User: The target is a transposase domain (DUF772) from Bacillota. The site is largely loop, with greasy side chains mixed among polar and charged groups, so a binder has to compensate for the water it strips from them. How does a minibinder handle that chemistry?

Target sequence: MLNKNDKDKQKQVQFVALDDLVPNNHLLRKIDTYIDFDFIYDLVEDKYCLDNGRPSIDPVVLMKLAFIQYLYGIRSMRQTIKEIEVNLAYRWFLGLDFYDKVPHFSTFSKNYQRRFKDTDIFEQIFNEILSQAMDYGLVDTKVQFVDATHVKAHANRHKTIKKEVSKHTKKYQNQLNKEIDQDRKAHDKKPLRTRSKESETTEQT

Starting minibinder, 83 residues: MSENEKEYYLAKTFDSKEEAEAFLRKQGYTNFPDYPYKDGQLLANFVGEDVNMLPTEDGSVIVIIRVPEEDVEATMKALEEAQ

This is the structural model for those sequences.
């Protein structure tokens, strides 16, 4: 629509929705078309029923926030939220209109911790999203995944994708957890002085 | 609170940033962001609380105005008269 070469139509006043502005070939449109996010509701249904009385972020929106950060390599969730405020394709993908409020980082952090921290549910969901994206060739390290995509559904390729997905998910989740922990120390559990650096214990082995 | 919070987004493409800004100045807007990007990203430039400027590939600018229903007709007329 917006890339039409008809100058007479360009001079017309139009009613628009955000959907009209995101090109049909945009990566996020392909992701939204091929990846089914509704499975997320089934996986978190019990936790939402137990959280009556507090406002919550839609779990699909929460996972899409994390996926945008991963997909575009944005350095932090704080920065991701700032990027979404001005990026119409990101807003569209999240189901936000031009001026809908983007979730504040503190809201994201509280919802993430309440539902996902110390569980494997975030990892399960993120693995599934990333696996679907890789199966459709929408996410790659250029050479490896593109070559594997041209090789028809082969058992070795499927096993390789699962290993790469788990590795990338764990790396991302560690990065996200680190940011959230650092923010909590600064705001929610801030001591009168700096915290002791000896709060961690060794693993049980 | 009003139950009629229906808002509309009216858009018109201007041939250049300068023409879009000239129109918006005539409408009373005075603070225009720099365009910090030109790499084909869909980055909106907010002008006040109700206007976006969206650059396109050919150097034109789409002005998008959020209006309540009662202001639709007047805003359409102002946009239609803009050059």
């Amino acid at each position: 629509m917006l890339n039409k070469n008809d100058k007479d139509k360009q001079k017309q006043v139009q009613f628009v929705a955000l959907d009209d502005l995101v090109p049909n070939n945009h990566l996020l449109r392909k992701i939204d078309t091929y990846i089914d996010f509704d499975f997320i509701y089934d996986l978190v249904e019990d936790k939402y029923c137990l959280d009556n009385g507090r406002p919550s972020i839609d779990p699909v929106v929460l996972m899409k926030l994390a996926f945008i950060q991963y997909l575009y390599g944005i350095r932090s969730m704080r920065q991701t939220i700032k990027e979404i405020e001005v990026n119409l394709a990101y807003r569209w993908f999240l189901g936000l209109d031009f001026y809908d409020k983007v979730p504040h980082f503190s809201t994201f952090s509280k919802n993430y911790q309440r539902r996902f921290k110390d569980t494997d549910i975030f990892e399960q969901i993120f693995n599934e999203i990333l696996s679907q994206a890789m199966d459709y060739g929408l996410v790659d390290t250029k050479v490896q995944f593109v070559d594997a995509t041209h090789v028809k559904a082969h058992a070795n390729r499927h096993k390789t994708i699962k290993k790469e997905v788990s590795k990338h998910t764990k790396k991302y989740q560690n990065q996200l957890n680190k940011e959230i922990d650092q923010d909590r120390k600064a705001h929610d559990k801030k001591p009168l002085r700096t915290r002791s650096k000896e709060s961690e214990t060794t693993e049980q082995t | 609170m009003s139950e009629n919070e229906k808002e509309y987004y009216l858009a018109k493409t201007f041939d250049s940033k300068e023409e879009a800004e000239a129109f918006l100045r005539k409408q009373g807007y005075t603070n225009f962001p720099d365009y910090p990007y030109k790499d084909g990203q869909l980055l909106a430039n907010f002008v006040g609380e109700d206007v976006n400027m969206l650059p396109t590939e050919d150097g034109s600018v789409i002005v998008i105005i959020r209006v309540p229903e009662e202001d639709v007709e007047a805003t359409m007329k102002a946009l239609e008269e803009a050059q």

Expert: All structures and binding effects here are predicted by computation, not measured in a laboratory.

The binder's first strand makes backbone hydrogen bonds with target Gln14 and Val16, while that strand and the second helix meet target Val13 and Phe15. A binder loop pairs with the backbone of target Val86 and Leu88, and several binder strands contact target Phe98 and Tyr99.

User: The first step is A11V/F46R, in the binder's first and second strands. What happens?

Expert: Predicted affinity falls sharply, and the starting design stays. Binder Ala11 hydrogen-bonds to the target Gln14 backbone and rests against target Val16, while binder Phe46 covers target Val86 and Tyr99. The variant cannot be placed reliably, so its contacts are unknown. Valine may crowd the paired backbones, or arginine may put charge on a nonpolar patch.

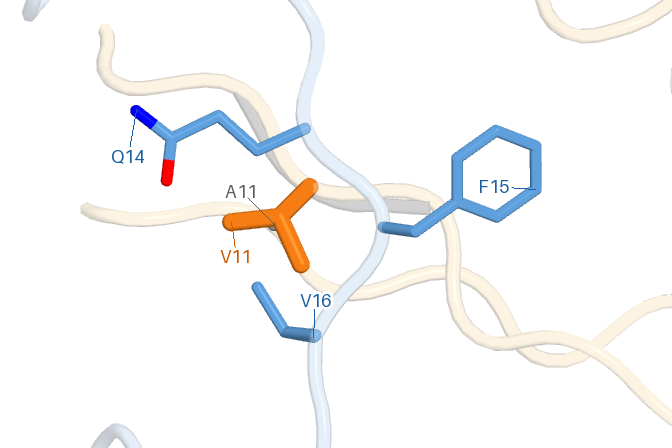
A11V, with the variant laid onto the earlier design's pose, showing the old side chain in gray, the new in orange, and target Gln14, Phe15 and Val16 in blue. In every panel, a dashed line is a polar contact in that particular model; the description keeps to bonds found in a majority of the models.

User: What about Y8E/V51A, in the first and third strands?

Expert: Predicted binding is much stronger, making this the best design so far. Binder Glu8 touches target Phe15 as the tyrosine does, and binder Ala51 keeps valine's backbone hydrogen bond to target Tyr99. Nearby, binder Tyr9 gains a hydrogen bond to target Asp97. These small shifts hardly explain so large a gain, and neither replacement can be credited alone. Both carry forward.

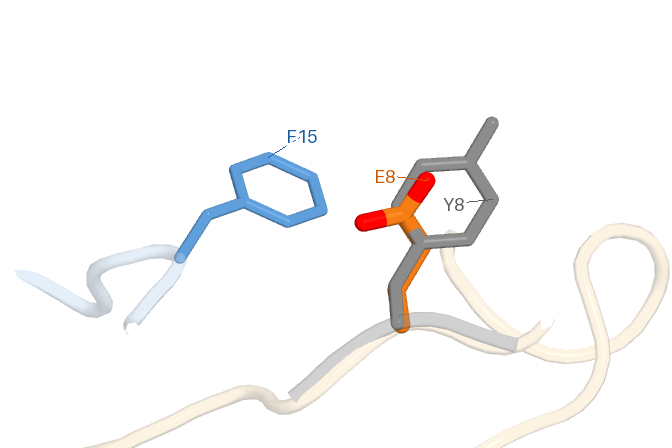
Y8E beside target Phe15.

User: And M53L, in the third strand?

Expert: Predicted affinity falls, so methionine stays. Neither side chain at binder position 53 touches the target consistently, leaving the loss unexplained by contacts.

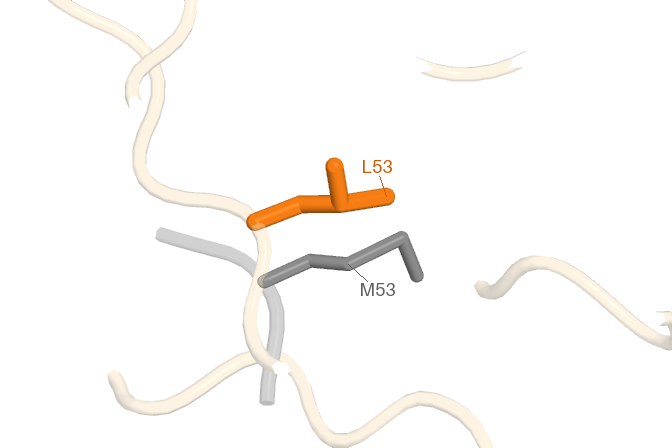
M53L, with no target residue close enough to draw.

User: How does the loop replacement L42I do?

Expert: It gives weaker predicted binding and is dropped. Binder Leu42 nestles among target Val22, Pro23, Leu88 and Ala89, with a backbone hydrogen bond to Leu88. Isoleucine keeps that bond but loses Ala89, and the bond from binder Tyr9 to target Asp97 disappears. The two side chains are the same size, so branching closer to the backbone probably fits less well.

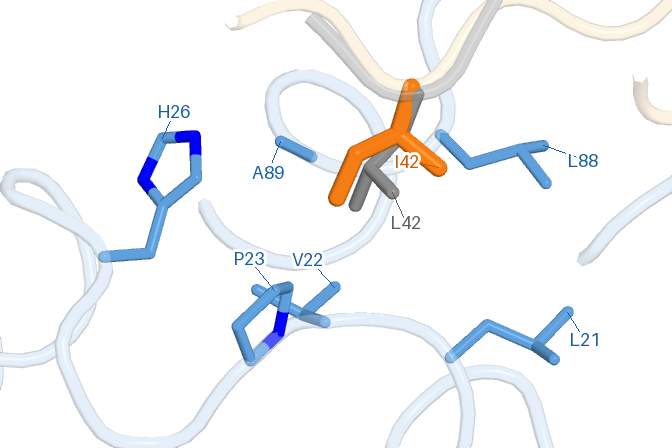
L42I among target Leu21, Val22, Pro23, His26, Leu88 and Ala89.

User: And L42V at the same position?

Expert: Predicted affinity falls here too, and leucine stays. Valine keeps the backbone bond and touches target Leu88 and Ala89, but not Val22 or Pro23. Binder Tyr9 again loses its bond to target Asp97. The shorter side chain seems unable to span both sides of this patch.

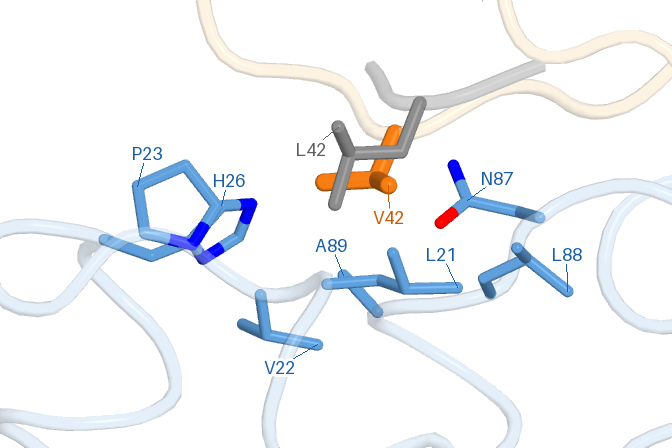
L42V among target Leu21, Val22, Pro23, His26, Asn87, Leu88 and Ala89.

User: What does L79F do in the second helix?

Expert: Predicted binding is far weaker, so it is discarded. Binder Leu79 lies against target Val13, and so does phenylalanine, so the contacts do not explain the loss. The larger, rigid ring may fit poorly between the helix and the target despite being hydrophobic.

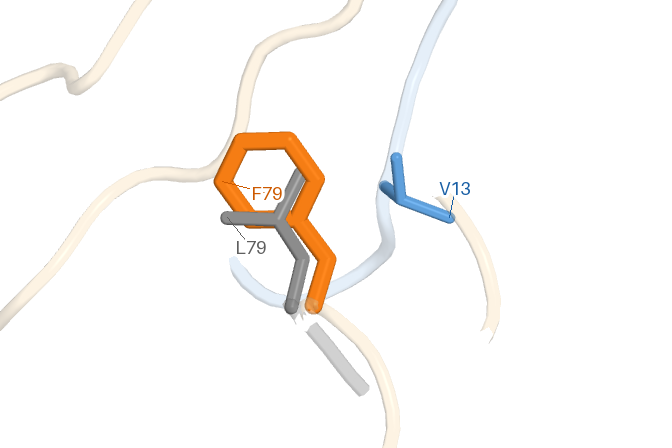
L79F beside target Val13.

User: The next step is Y35V, in a loop. What is the result?

Expert: Predicted affinity is about unchanged, and tyrosine is retained. Binder Tyr35 only grazes target Val86, and valine makes no lasting contact, so there is apparently little to lose.

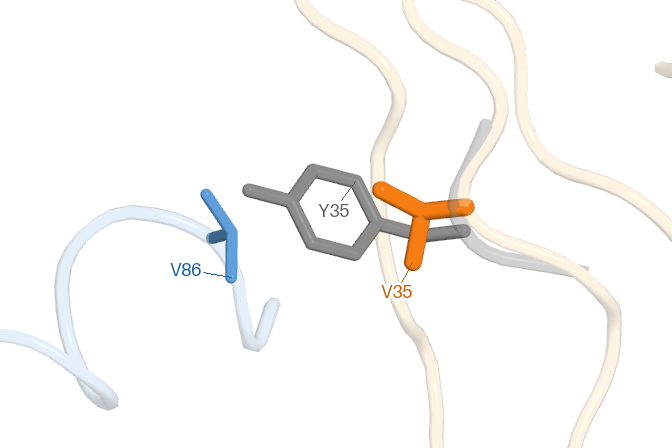
Y35V near target Val86.

User: What about N52M, in the third strand?

Expert: Predicted affinity rises, and N52M joins Y8E/V51A in the best design so far. Binder Asn52 hydrogen-bonds to target Tyr99 in the starting design, but by now only brushes Phe98 and Tyr99. Methionine settles against both, and its flexible, nonpolar chain probably suits aromatic rings better than an amide does. The gain comes even though binder Tyr9 loses both its hydrogen bond and its packing with target Asp97.

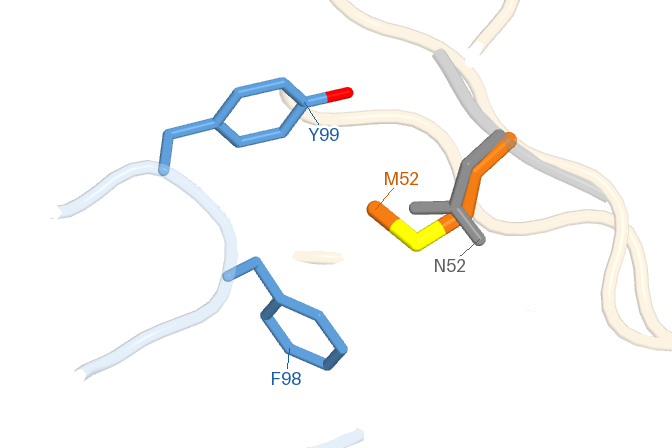
N52M beside target Phe98 and Tyr99.

User: And the loop replacement D15N?

Expert: Predicted binding stays about level, so it is not adopted. Binder Asp15 forms a salt bridge with target Lys11, which neutral asparagine scarcely reaches. The bridge may be worth little because water competes for both charges.

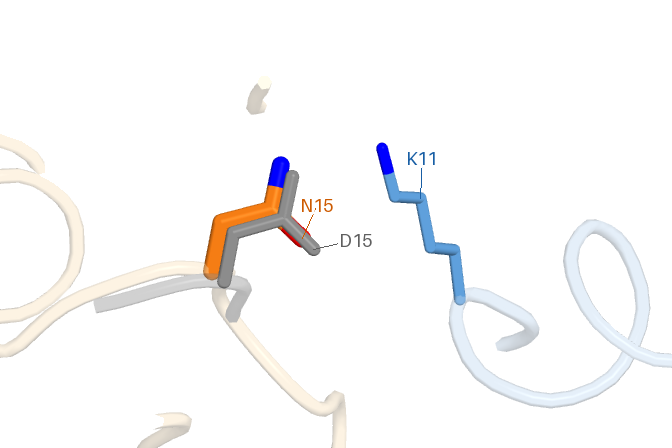
D15N near target Lys11.

User: How about L42W/L79K, in a loop and the second helix?

Expert: Predicted affinity falls steeply, and both leucines stay. Binder Trp42 keeps the backbone bond and its contact with target Ala89, but trades packing against target Val22 and Leu88 for Leu21, Pro23 and His26. Binder Lys79 hardly meets target Val13, which leucine covers. Binder Tyr9, Tyr35 and Met76 also lose packing against target Val16, Val86 and Val13, respectively. Excess bulk, charge beside a nonpolar residue, or both could be responsible.

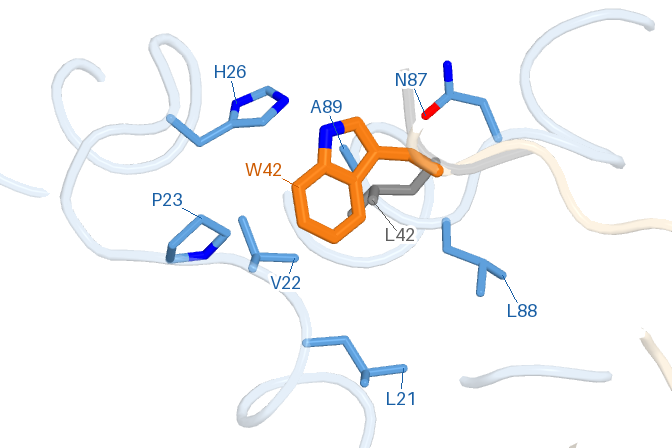
L42W among target Leu21, Val22, Pro23, His26, Asn87, Leu88 and Ala89.

User: What comes of E8D/D15E, in the first strand and the loop after it?

Expert: There is no appreciable change in predicted affinity, and the pair is not kept. Binder Asp8 touches target Phe15 as glutamate does, while binder Glu15 loses aspartate's salt bridge to target Lys11. Packing of binder Tyr9 and Tyr35 against target Val16 and Val86 also lapses. Again the bridge looks dispensable.

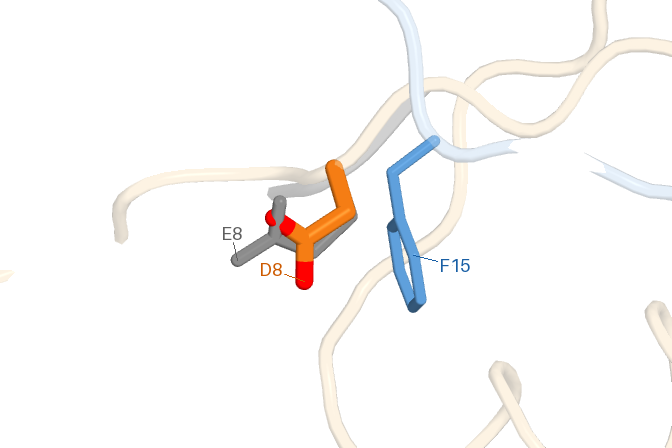
E8D beside target Phe15.

User: And L10S, in the first strand?

Expert: Predicted binding becomes much weaker, so leucine remains. Binder Leu10 lies across target Val13 and Phe15, whereas small, polar serine only skims the stretch from Val13 to Val16. Binder Tyr9, Tyr35 and Arg66 lose packing against target Val16, Val86 and Tyr99, respectively. Leucine's nonpolar bulk probably anchors this target segment along the binder's strand.

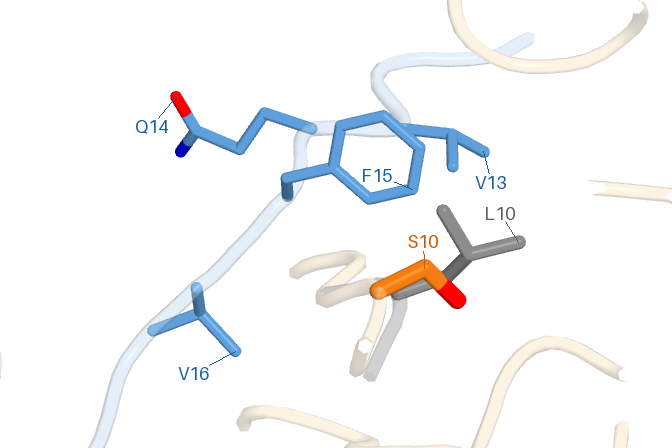
L10S beside target Val13, Gln14, Phe15 and Val16.

User: What do the loop replacements Y35W/L43I do?

Expert: Predicted affinity holds roughly steady, and neither carries forward. Binder Tyr35 rests on target Val86 in the best design so far, and tryptophan gives that up. Binder Ile43 keeps leucine's contact with target Asn87 and adds Val86. The changes may cancel, or each may matter little.

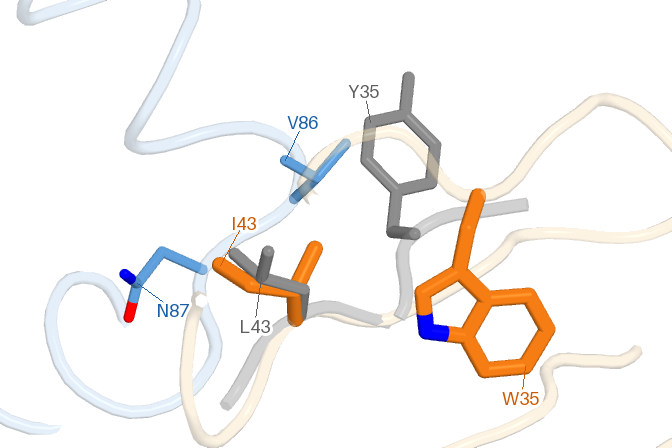
Y35W/L43I near target Val86 and Asn87.

User: And L42G/E49R, also in loops?

Expert: Predicted binding is weaker, and the pair is set aside. Binder Gly42 keeps the backbone bond to target Leu88 but has no side chain to cover Val22, Leu88 and Ala89. Binder position 49 only grazes target Tyr99 with either charge, and binder Tyr35 loses target Val86. The missing leucine is a plausible cause given the earlier steps, though this one does not isolate it.

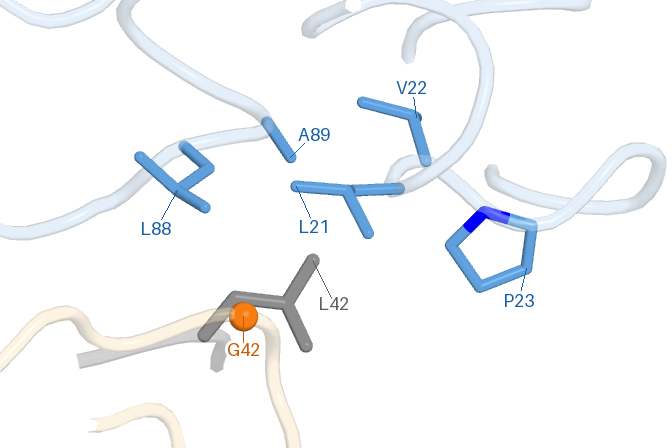
L42G among target Leu21, Val22, Pro23, Leu88 and Ala89.

User: What about L10R/R66E, in the first and fourth strands?

Expert: Predicted affinity falls a long way, so neither is kept. Beforehand, binder Leu10 covers target Val13 and Phe15, and binder Arg66 lies against target Tyr99. The variant has no trustworthy bound arrangement. Losing the nonpolar leucine would fit the L10S result, but the charge reversal may also contribute.

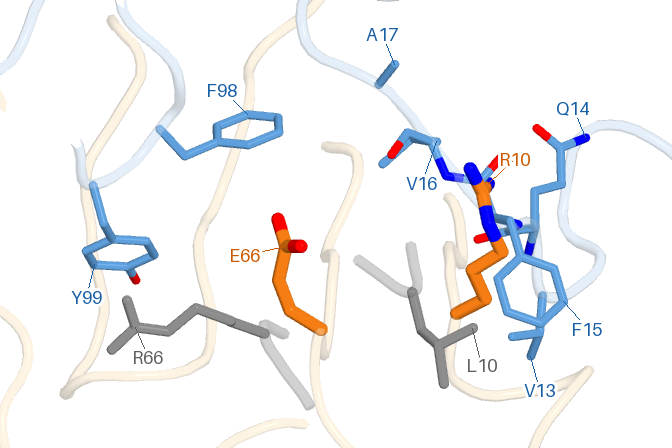
L10R/R66E, with the variant laid onto the earlier design's pose, near target Val13 through Ala17, Phe98 and Tyr99.

User: How does M52G do in the third strand?

Expert: It makes predicted binding far weaker, and methionine stays. Binder Gly52 makes a backbone hydrogen bond to target Tyr99 but gives up methionine's packing against Phe98 and Tyr99. Binder Lys12 loses target Val13, while binder Tyr9 regains its bond and packing with target Asp97. These hydrogen bonds apparently cannot substitute for covering the rings, and glycine may also loosen the strand.

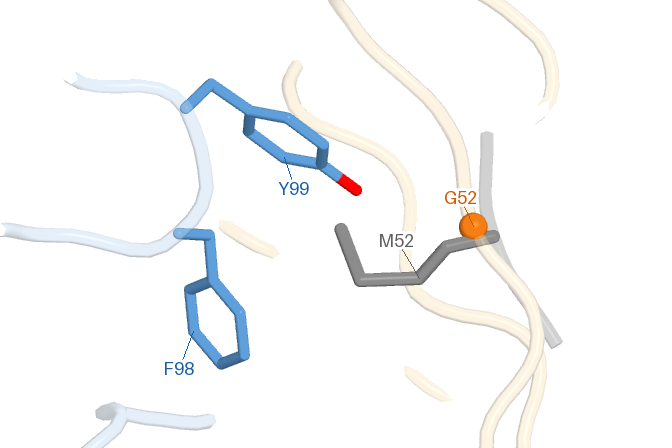
M52G beside target Phe98 and Tyr99.

User: Which design is best overall?

Expert: The one carrying Y8E/V51A/N52M, whose predicted binding is much stronger than the starting design's and whose interface is modelled with confidence.

Final sequence: MSENEKEEYLAKTFDSKEEAEAFLRKQGYTNFPDYPYKDGQLLANFVGEDAMMLPTEDGSVIVIIRVPEEDVEATMKALEEAQ

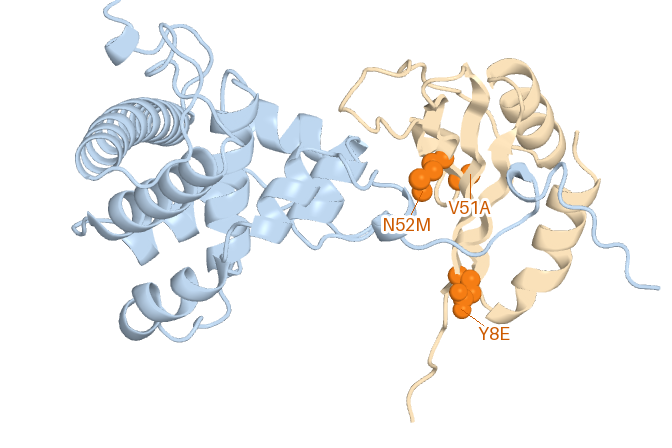
The whole final complex, with the target in pale blue, the binder in pale orange, and side chains that differ from the start as orange spheres.

User: What does this target want from a binder?

Expert: The predictions favor well-fitted nonpolar side chains around backbone pairing with target Gln14, Val16, Val86 and Leu88. On the binder, that means leucine at 10 for target Val13 and Phe15, leucine at 79 for target Val13, leucine at 42 for target Val22, Leu88 and Ala89, and methionine at 52 for target Phe98 and Tyr99. Binder Glu8 and Ala51 are favored as a pair, as is keeping Ala11 and Phe46.

They disfavor shrinking or rebranching binder Leu42, an aromatic ring at 79, a small polar residue at 10 and glycine at 52. Charges at binder positions 10, 46 and 79 look risky, though each appears only alongside another replacement. Binder Met53 is preferred to leucine despite lacking a consistent target contact. The salt bridge to target Lys11 and the hydrogen bond to target Asp97 appear expendable, and not worth giving up nonpolar packing for.